# Substitutions in a minibinder against a Flavobacterium DUF4252 protein

The target is a DUF4252 domain-containing protein from Flavobacterium.

Target sequence: MKFLMIPFLMIFLISCNVRGQEDKLIRNFITSCKDKNIELATVREQYICENKDNVDKKTALDKFIEDGISSIREEIQSKDLSKLSIVKASNDIKVQKEFLETDFSKIFVLKEKQKILFYFLIENDKITAFNVLNKGGIKVFIKLCN

Starting binder sequence: SPAEERADKLTEKAEDIADNPPTSEEERKEAEKVLRDLREAIEEGERTGGLSLNDIMALKYLETLVAIILAN

Predicted structure:
């Protein structure tokens, strides 16, 4: 007898609180980054989208991602995480003005007071970007996956 | 700032390499110079604090991208 406790994909759709889910995802990511006992590869596997590229390109991108996580760890090591805020770009016109044409519903920023520390792009319950390039005064996400 | 201006120029050069991968020895040598310049900008930015953390991480991304292109 097959037990179907797959909590109905319908339940998942009904309970989708996109705002609360992304805030929690980012807070858990930052908390895990700060914890030096958690390996960088473990943080990558749990929070970052997965690349399906060839072995050589995937290895280089995984190293870049892990180096990025390490840099975030160092930045936030001395910070009180309870004093950091996560702001949705859809609720922040100053952030919106930094991007040319994009869907703001997936964009979040981590702030210390008024200073933006990191930009996050969230897709399918994963982080698909955690920083940006500056292109002529416009910010463009550095996509971690294709 | 001079560091930010250098970073912006290197970003433009690196993106051009990504869009137009080198097909001649001369173009390849130019891309290798951009890779060296990226590494220098990262080192100086980390040492002097002249670049934000996001800018350092962005330059490291561009370094990885150009290095992958040159490996092929």
């Amino acid at each position: 007898m097959k037990f179907l406790m797959i909590p109905f994909l319908m339940i998942f759709l009904i309970s989708c609180n996109v705002r609360g889910q992304e805030d929690k995802l980012i807070r858990n990511f930052i908390t895990s980054c700060k914890d030096k006992n958690i390996e960088l590869a473990t943080v990558r596997e749990q929070y970052i989208c997965e690349n399906k590229d060839n072995v050589d390109k995937k290895t280089a991108l995984d190293k870049f991602i892990e180096d990025g996580i390490s840099s975030i760890r160092e930045e936030i090591q001395s910070k009180d995480l309870s004093k950091l805020s996560i702001v949705k770009a859809s609720n922040d016109i100053k952030v919106q003005k930094e991007f040319l044409e994009t869907d703001f519903s997936k964009i979040f920023v981590l702030k210390e007071k008024q200073k933006i520390l990191f930009y996050f792009l969230i897709e399918n319950d994963k982080i698909t970007a955690f920083n940006v390039l500056n292109k002529g005064g416009i910010k463009v996400f550095i996509k971690l996956c294709n | 700032s001079p560091a930010e201006e250098r970073a912006d120029k290197l970003t433009e050069k690196a993106e051009d390499i990504a869009d137009n991968p080198p097909t001649s020895e001369e173009e390849r040598k130019e891309a290798e110079k951009v890779l060296r310049d990226l590494r220098e900008a990262i080192e100086e930015g980390e040492r002097t604090g002249g670049l934000s953390l996001n800018d350092i991480m962005a330059l490291k991304y561009l370094e990885t991208l150009v290095a992958i292109i040159l490996a092929n």

All structures and outcomes described here are computed predictions, and none has been measured.

## D55->L

Binder D55, on helix 3, hydrogen-bonds to target N134. With leucine there, the variant underperforms the starting design in silico. L55 finds no stable partner, and binder L62 loses target L133. The likely cost is the hydrogen bond, which a leucine side chain cannot make.

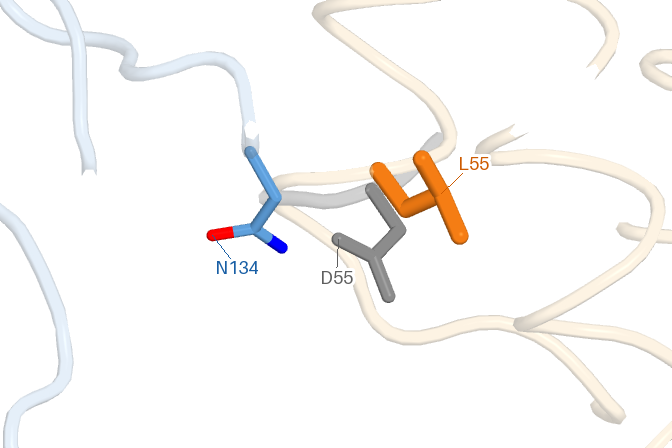
D55->L beside target N134, with the old side chain in gray, the new one in orange and target residues in blue. In every panel, a dashed line is a polar contact in that particular model; only those that persist from model to model count as bonds in the text.

## D55->T

Threonine puts a hydroxyl in place of the carboxylate that bonds to target N134. The starting design outperforms this variant in silico. T55 makes no lasting contact, and binder L53 leaves target S71. Polarity alone seems insufficient, so aspartate's geometry or charge may matter.

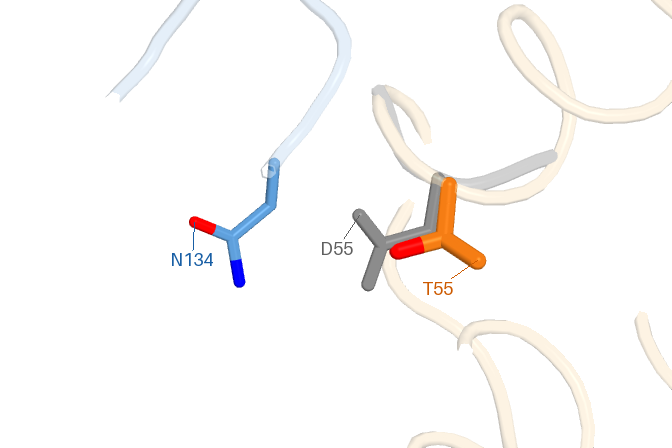
D55->T, shown with target N134.

## Y61->I

Isoleucine replaces Y61, whose ring extends from binder helix 3 onto target F64 and I142. In silico, the variant underperforms the starting design by a wide margin. The binder can no longer be placed reliably, so its contacts cannot be read. A short, branched side chain probably cannot cover this hydrophobic patch as the ring does.

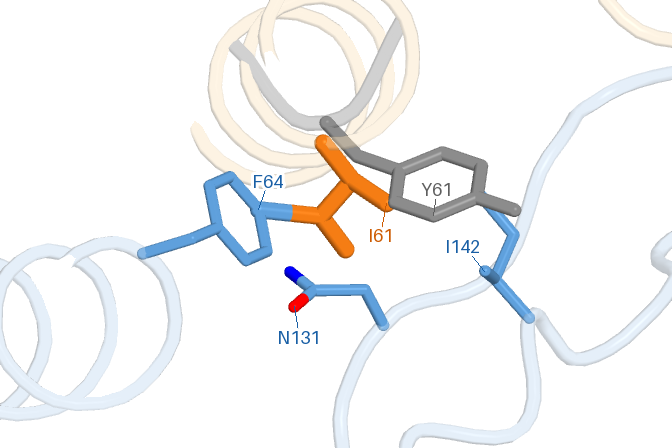
Y61->I with target F64, N131 and I142.

## D8->M

On binder helix 1, D8 only grazes target N134. The methionine variant outperforms the starting design in silico and becomes the best design so far. M8 lies against target N134 and G136, plausibly because it is long and flexible enough to reach that loop. Binder T11 also gains target L133, N54 bonds to target N131, and Y61 meets target L61, although L53 loses target S71.

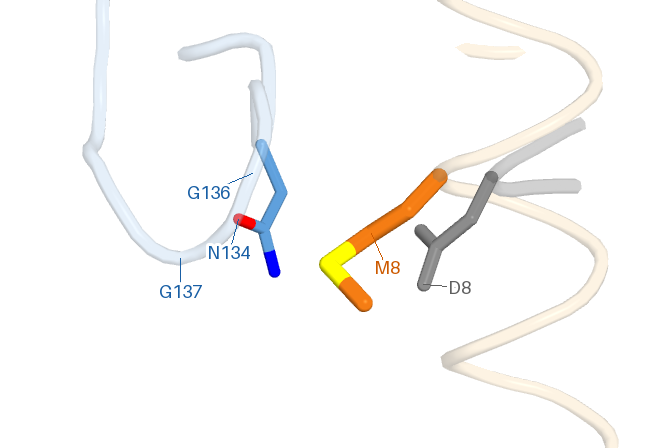
D8->M near target N134, G136 and G137.

## I68->V

Binder I68, late in helix 3, now rests on target D56, T59 and A60, and valine shortens it by a carbon. This variant outperforms the best design so far in silico, so V68 is carried forward with M8. V68 keeps target D56 and T59 but gives up A60. The contacts do not explain the gain, though relief of crowding is possible.

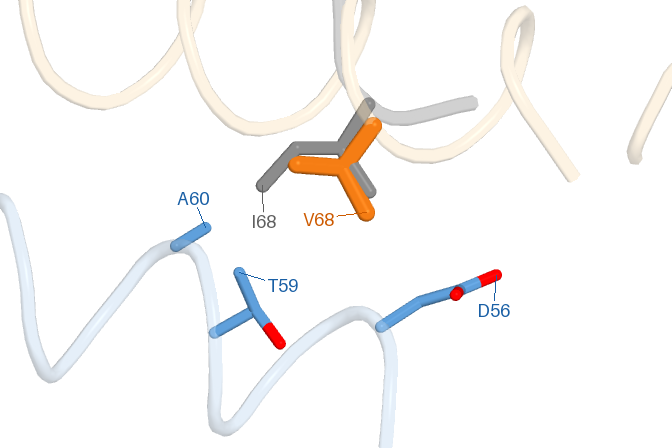
I68->V with target D56, T59 and A60.

## T64->V

Binder T64, on helix 3, touches target A60 and K63. Valine keeps its shape but trades the hydroxyl for a methyl. The result underperforms the best design so far in silico. V64 hardly reaches target A60, and binder Y61, L65 and V68 lose target L61, A60 and D56, respectively. The hydroxyl may help seat this stretch of helix.

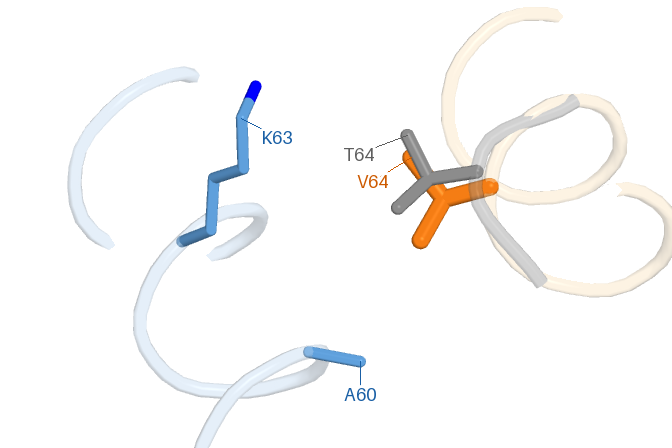
T64->V beside target A60 and K63.

## M57->L

From binder helix 3, M57 reaches among target G68, S71, F118, F130 and N131. Leucine here underperforms the best design so far in silico. Of those partners it retains only S71, although binder A58 picks up target L133. The pocket appears to need methionine's longer, unbranched chain.

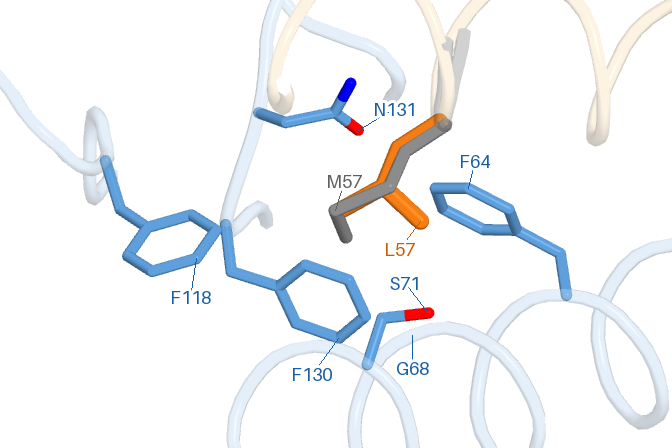
M57->L among target F64, G68, S71, F118, F130 and N131.

## L62->M

Methionine replaces binder L62, which sits on helix 3 against target L133. The best design so far greatly outperforms this variant in silico. M62 still touches target L133, and binder L53 regains target S71, but M8, E15 and T64 lose their packing against target G136, K135 and K63, respectively. Such scattered losses suggest that leucine helps position helices 1 and 3.

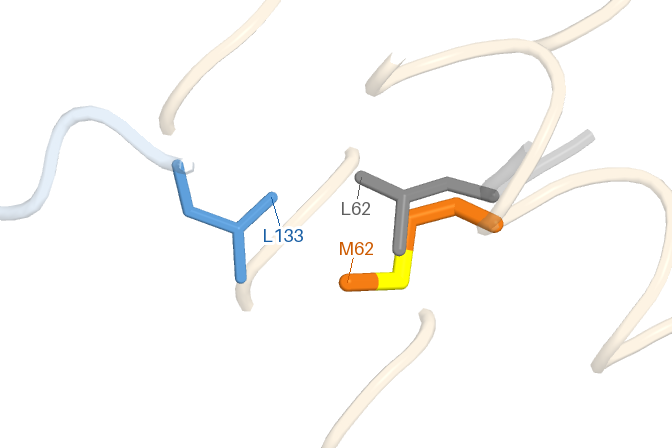
L62->M next to target L133.

## L53->G

Binder L53, early in helix 3, leans on target E75 and F118. Glycine removes its side chain, and the variant heavily underperforms the best design so far in silico. G53 merely brushes target E75, L117 and F118. Farther along, binder Y61 loses target L61, and T64 loses target A60 and K63. Leucine probably anchors this end of the helix, which glycine may also loosen.

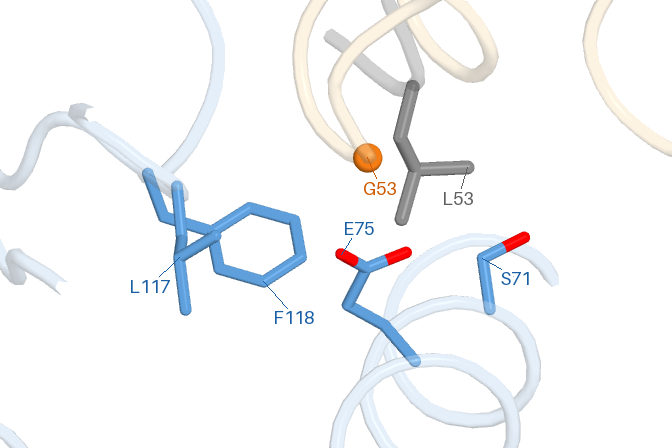
L53->G with target S71, E75, L117 and F118.

## E15->D

Binder E15, on helix 1, lies along target K135 and forms a salt bridge with it. Aspartate offers the same charge on a shorter chain. It outperforms the best design so far in silico and is kept alongside M8 and V68. D15 holds the salt bridge without the packing, while binder L65 gains target K57 and V68 loses target D56. The shorter acid may sacrifice less freedom in pairing with the lysine.

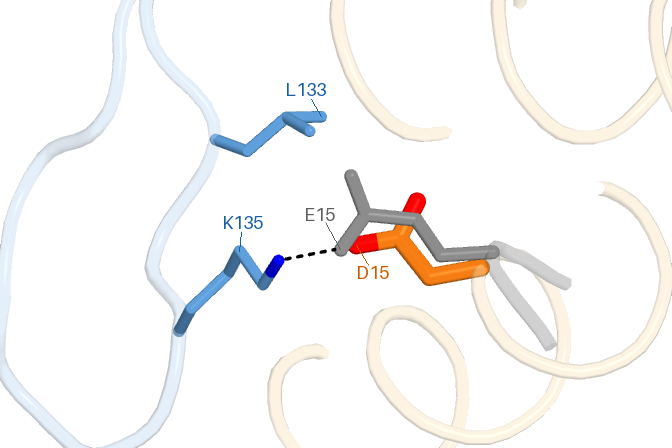
E15->D near target L133 and K135.

## M8->E

Glutamate brings a charge to where binder M8 rests on target N134 and G136. In silico, this variant roughly matches the best design so far, and M8 stays. E8 hydrogen-bonds to the backbone of target G136 and G137, and binder D55 recovers its bond to target N134. These polar contacts seem to compensate for the lost packing.

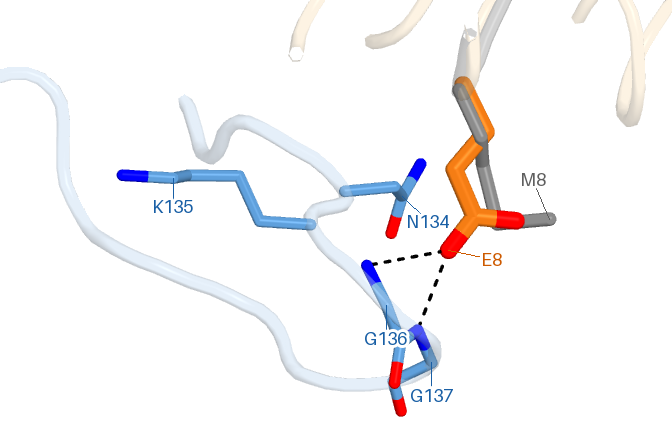
M8->E with target N134, K135, G136 and G137.

## M8->L

Leucine, hydrophobic but branched, replaces the same methionine against target N134 and G136. This substitution underperforms the best design so far in silico. L8 touches only N134, while binder V68 and N72 pick up target D56. Since glutamate is tolerated, reaching target G136 probably matters more than hydrophobicity.

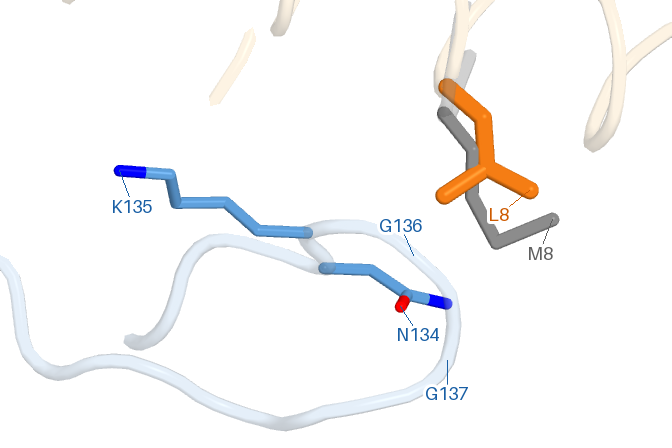
M8->L beside target N134, K135, G136 and G137.

## L62->V

Valine shortens binder L62, which contacts target L133. The best design so far outperforms this variant in silico. V62 scarcely reaches L133, with no other contact changing. Taken with the methionine variant, this suggests that both leucine's length and its shape count.

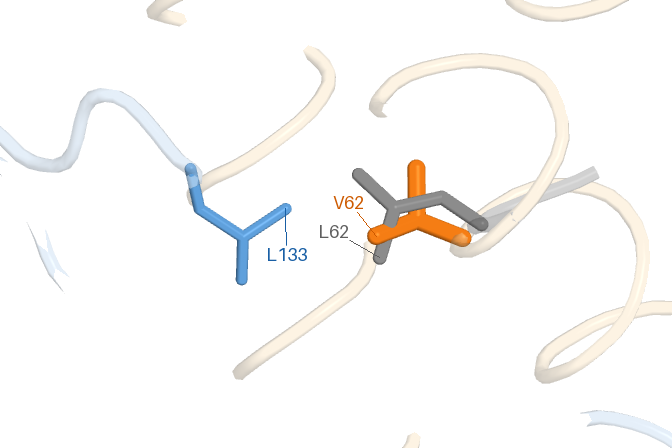
L62->V, shown with target L133.

## D15->L

Binder D15 pairs with the charge of target K135, and leucine is a neutral replacement of similar shape. In silico, the variant underperforms the best design so far by a large margin. L15 nestles against target L133 and K135, and binder A58 also gains L133, but the salt bridge is gone. Binder Y61 loses target A60 and L61, and T64 loses target A60. Added packing apparently cannot replace the charge pair.

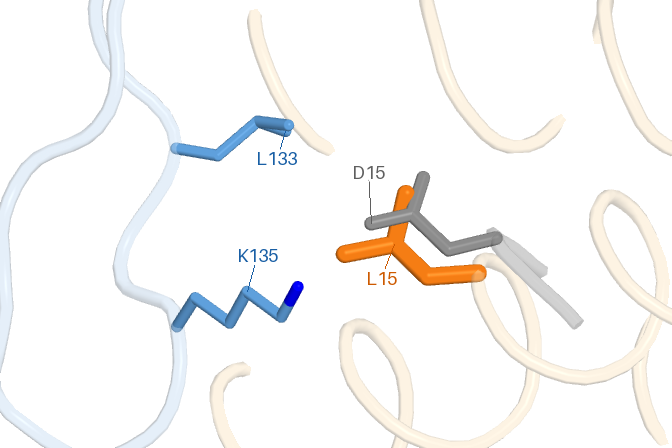
D15->L near target L133 and K135.

## T11->F

On binder helix 1, T11 touches target L133. A phenylalanine here underperforms the best design so far in silico. F11 contacts both target L133 and N134, while binder L65 loses target K57, and V68 and N72 gain target D56. The contacts give no clear cause, though the bulky ring may shift how the binder sits.

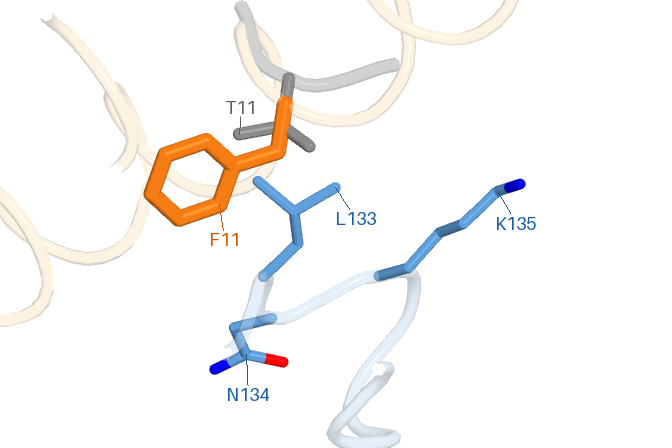
T11->F with target L133, N134 and K135.

## T64->K

Lysine puts a long, positive side chain where binder T64 meets target A60 and K63. Compared with the best design so far, it underperforms in silico. K64 keeps both partners, and binder V68 and N72 gain target D56, but Y61 loses target A60. Its bulk, or repulsion from target K63, may be responsible.

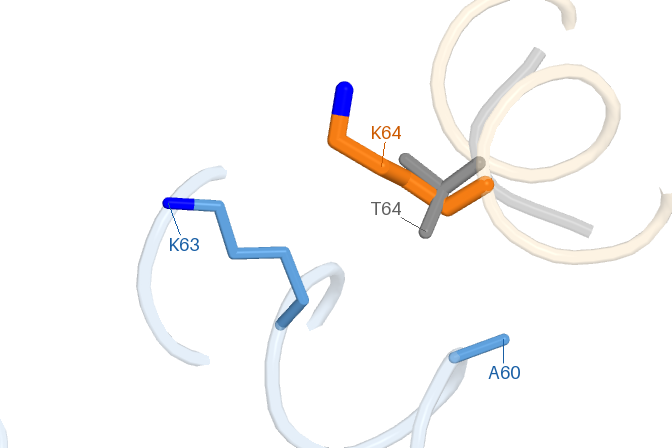
T64->K beside target A60 and K63.

## L53->K

Lysine replaces binder L53, which lies against target E75 and F118. The best design so far outperforms this variant in silico. K53 keeps target F118, trades E75 for S71 and forms a salt bridge with target E74. That bridge may be too exposed to make up for leucine's compact hydrophobic fit.

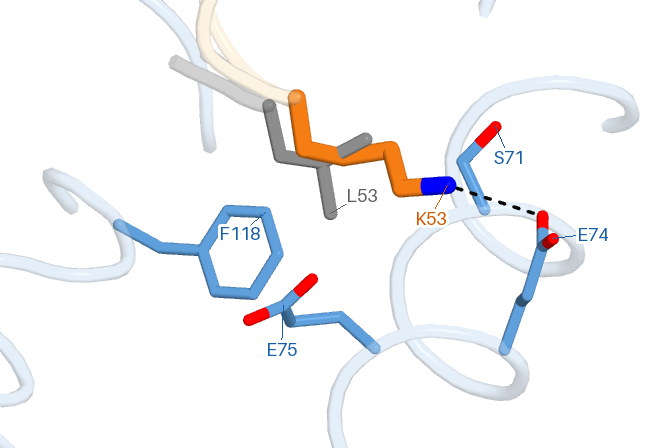
L53->K among target S71, E74, E75 and F118.

## The design with D8->M + E15->D + I68->V

The best design overall carries D8->M + E15->D + I68->V. It far outperforms the starting design in silico, and its interface is predicted with confidence.

Final binder sequence: SPAEERAMKLTEKADDIADNPPTSEEERKEAEKVLRDLREAIEEGERTGGLSLNDIMALKYLETLVAVILAN

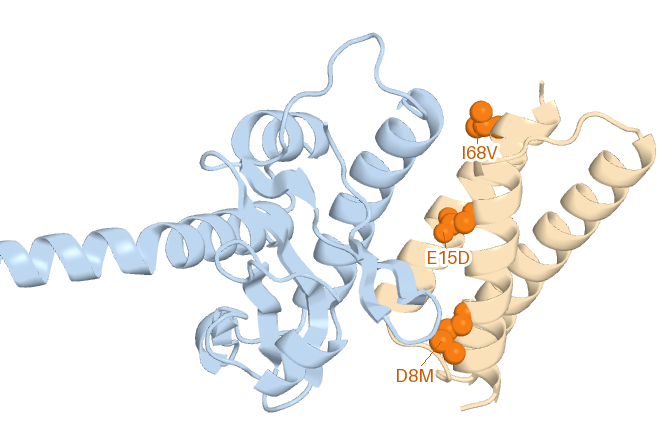
The whole final complex, with the target in pale blue, the binder in pale orange and the substituted side chains as orange spheres.

## What this target wants from a binder

The predictions favor a largely hydrophobic face on binder helix 3. It has leucine at 53 against target E75 and F118, methionine at 57 reaching target G68, S71, F130 and N131, tyrosine at 61 over target F64 and I142, and leucine at 62 on target L133. Toward the helix's end they favor modest side chains, with threonine at 64 and valine at 68. Binder N54 hydrogen-bonds to target N131 and V132, though no variant tests it. Aspartate is preferred at 55, even though its bond to target N134 is absent from the final model.

On helix 1, the predictions favor a long side chain at 8, methionine or glutamate, that reaches target G136. They also favor threonine over phenylalanine at 11, and an acid at 15, preferably aspartate, to pair with target K135.

The changes to avoid most, by predicted cost, are replacing the ring at 61, removing the side chain at 53, swapping the acid at 15 for a hydrophobe and placing methionine at 62. Extra contacts alone are a poor guide, since phenylalanine at 11 adds packing and lysine at 53 adds a salt bridge, yet both underperform in silico.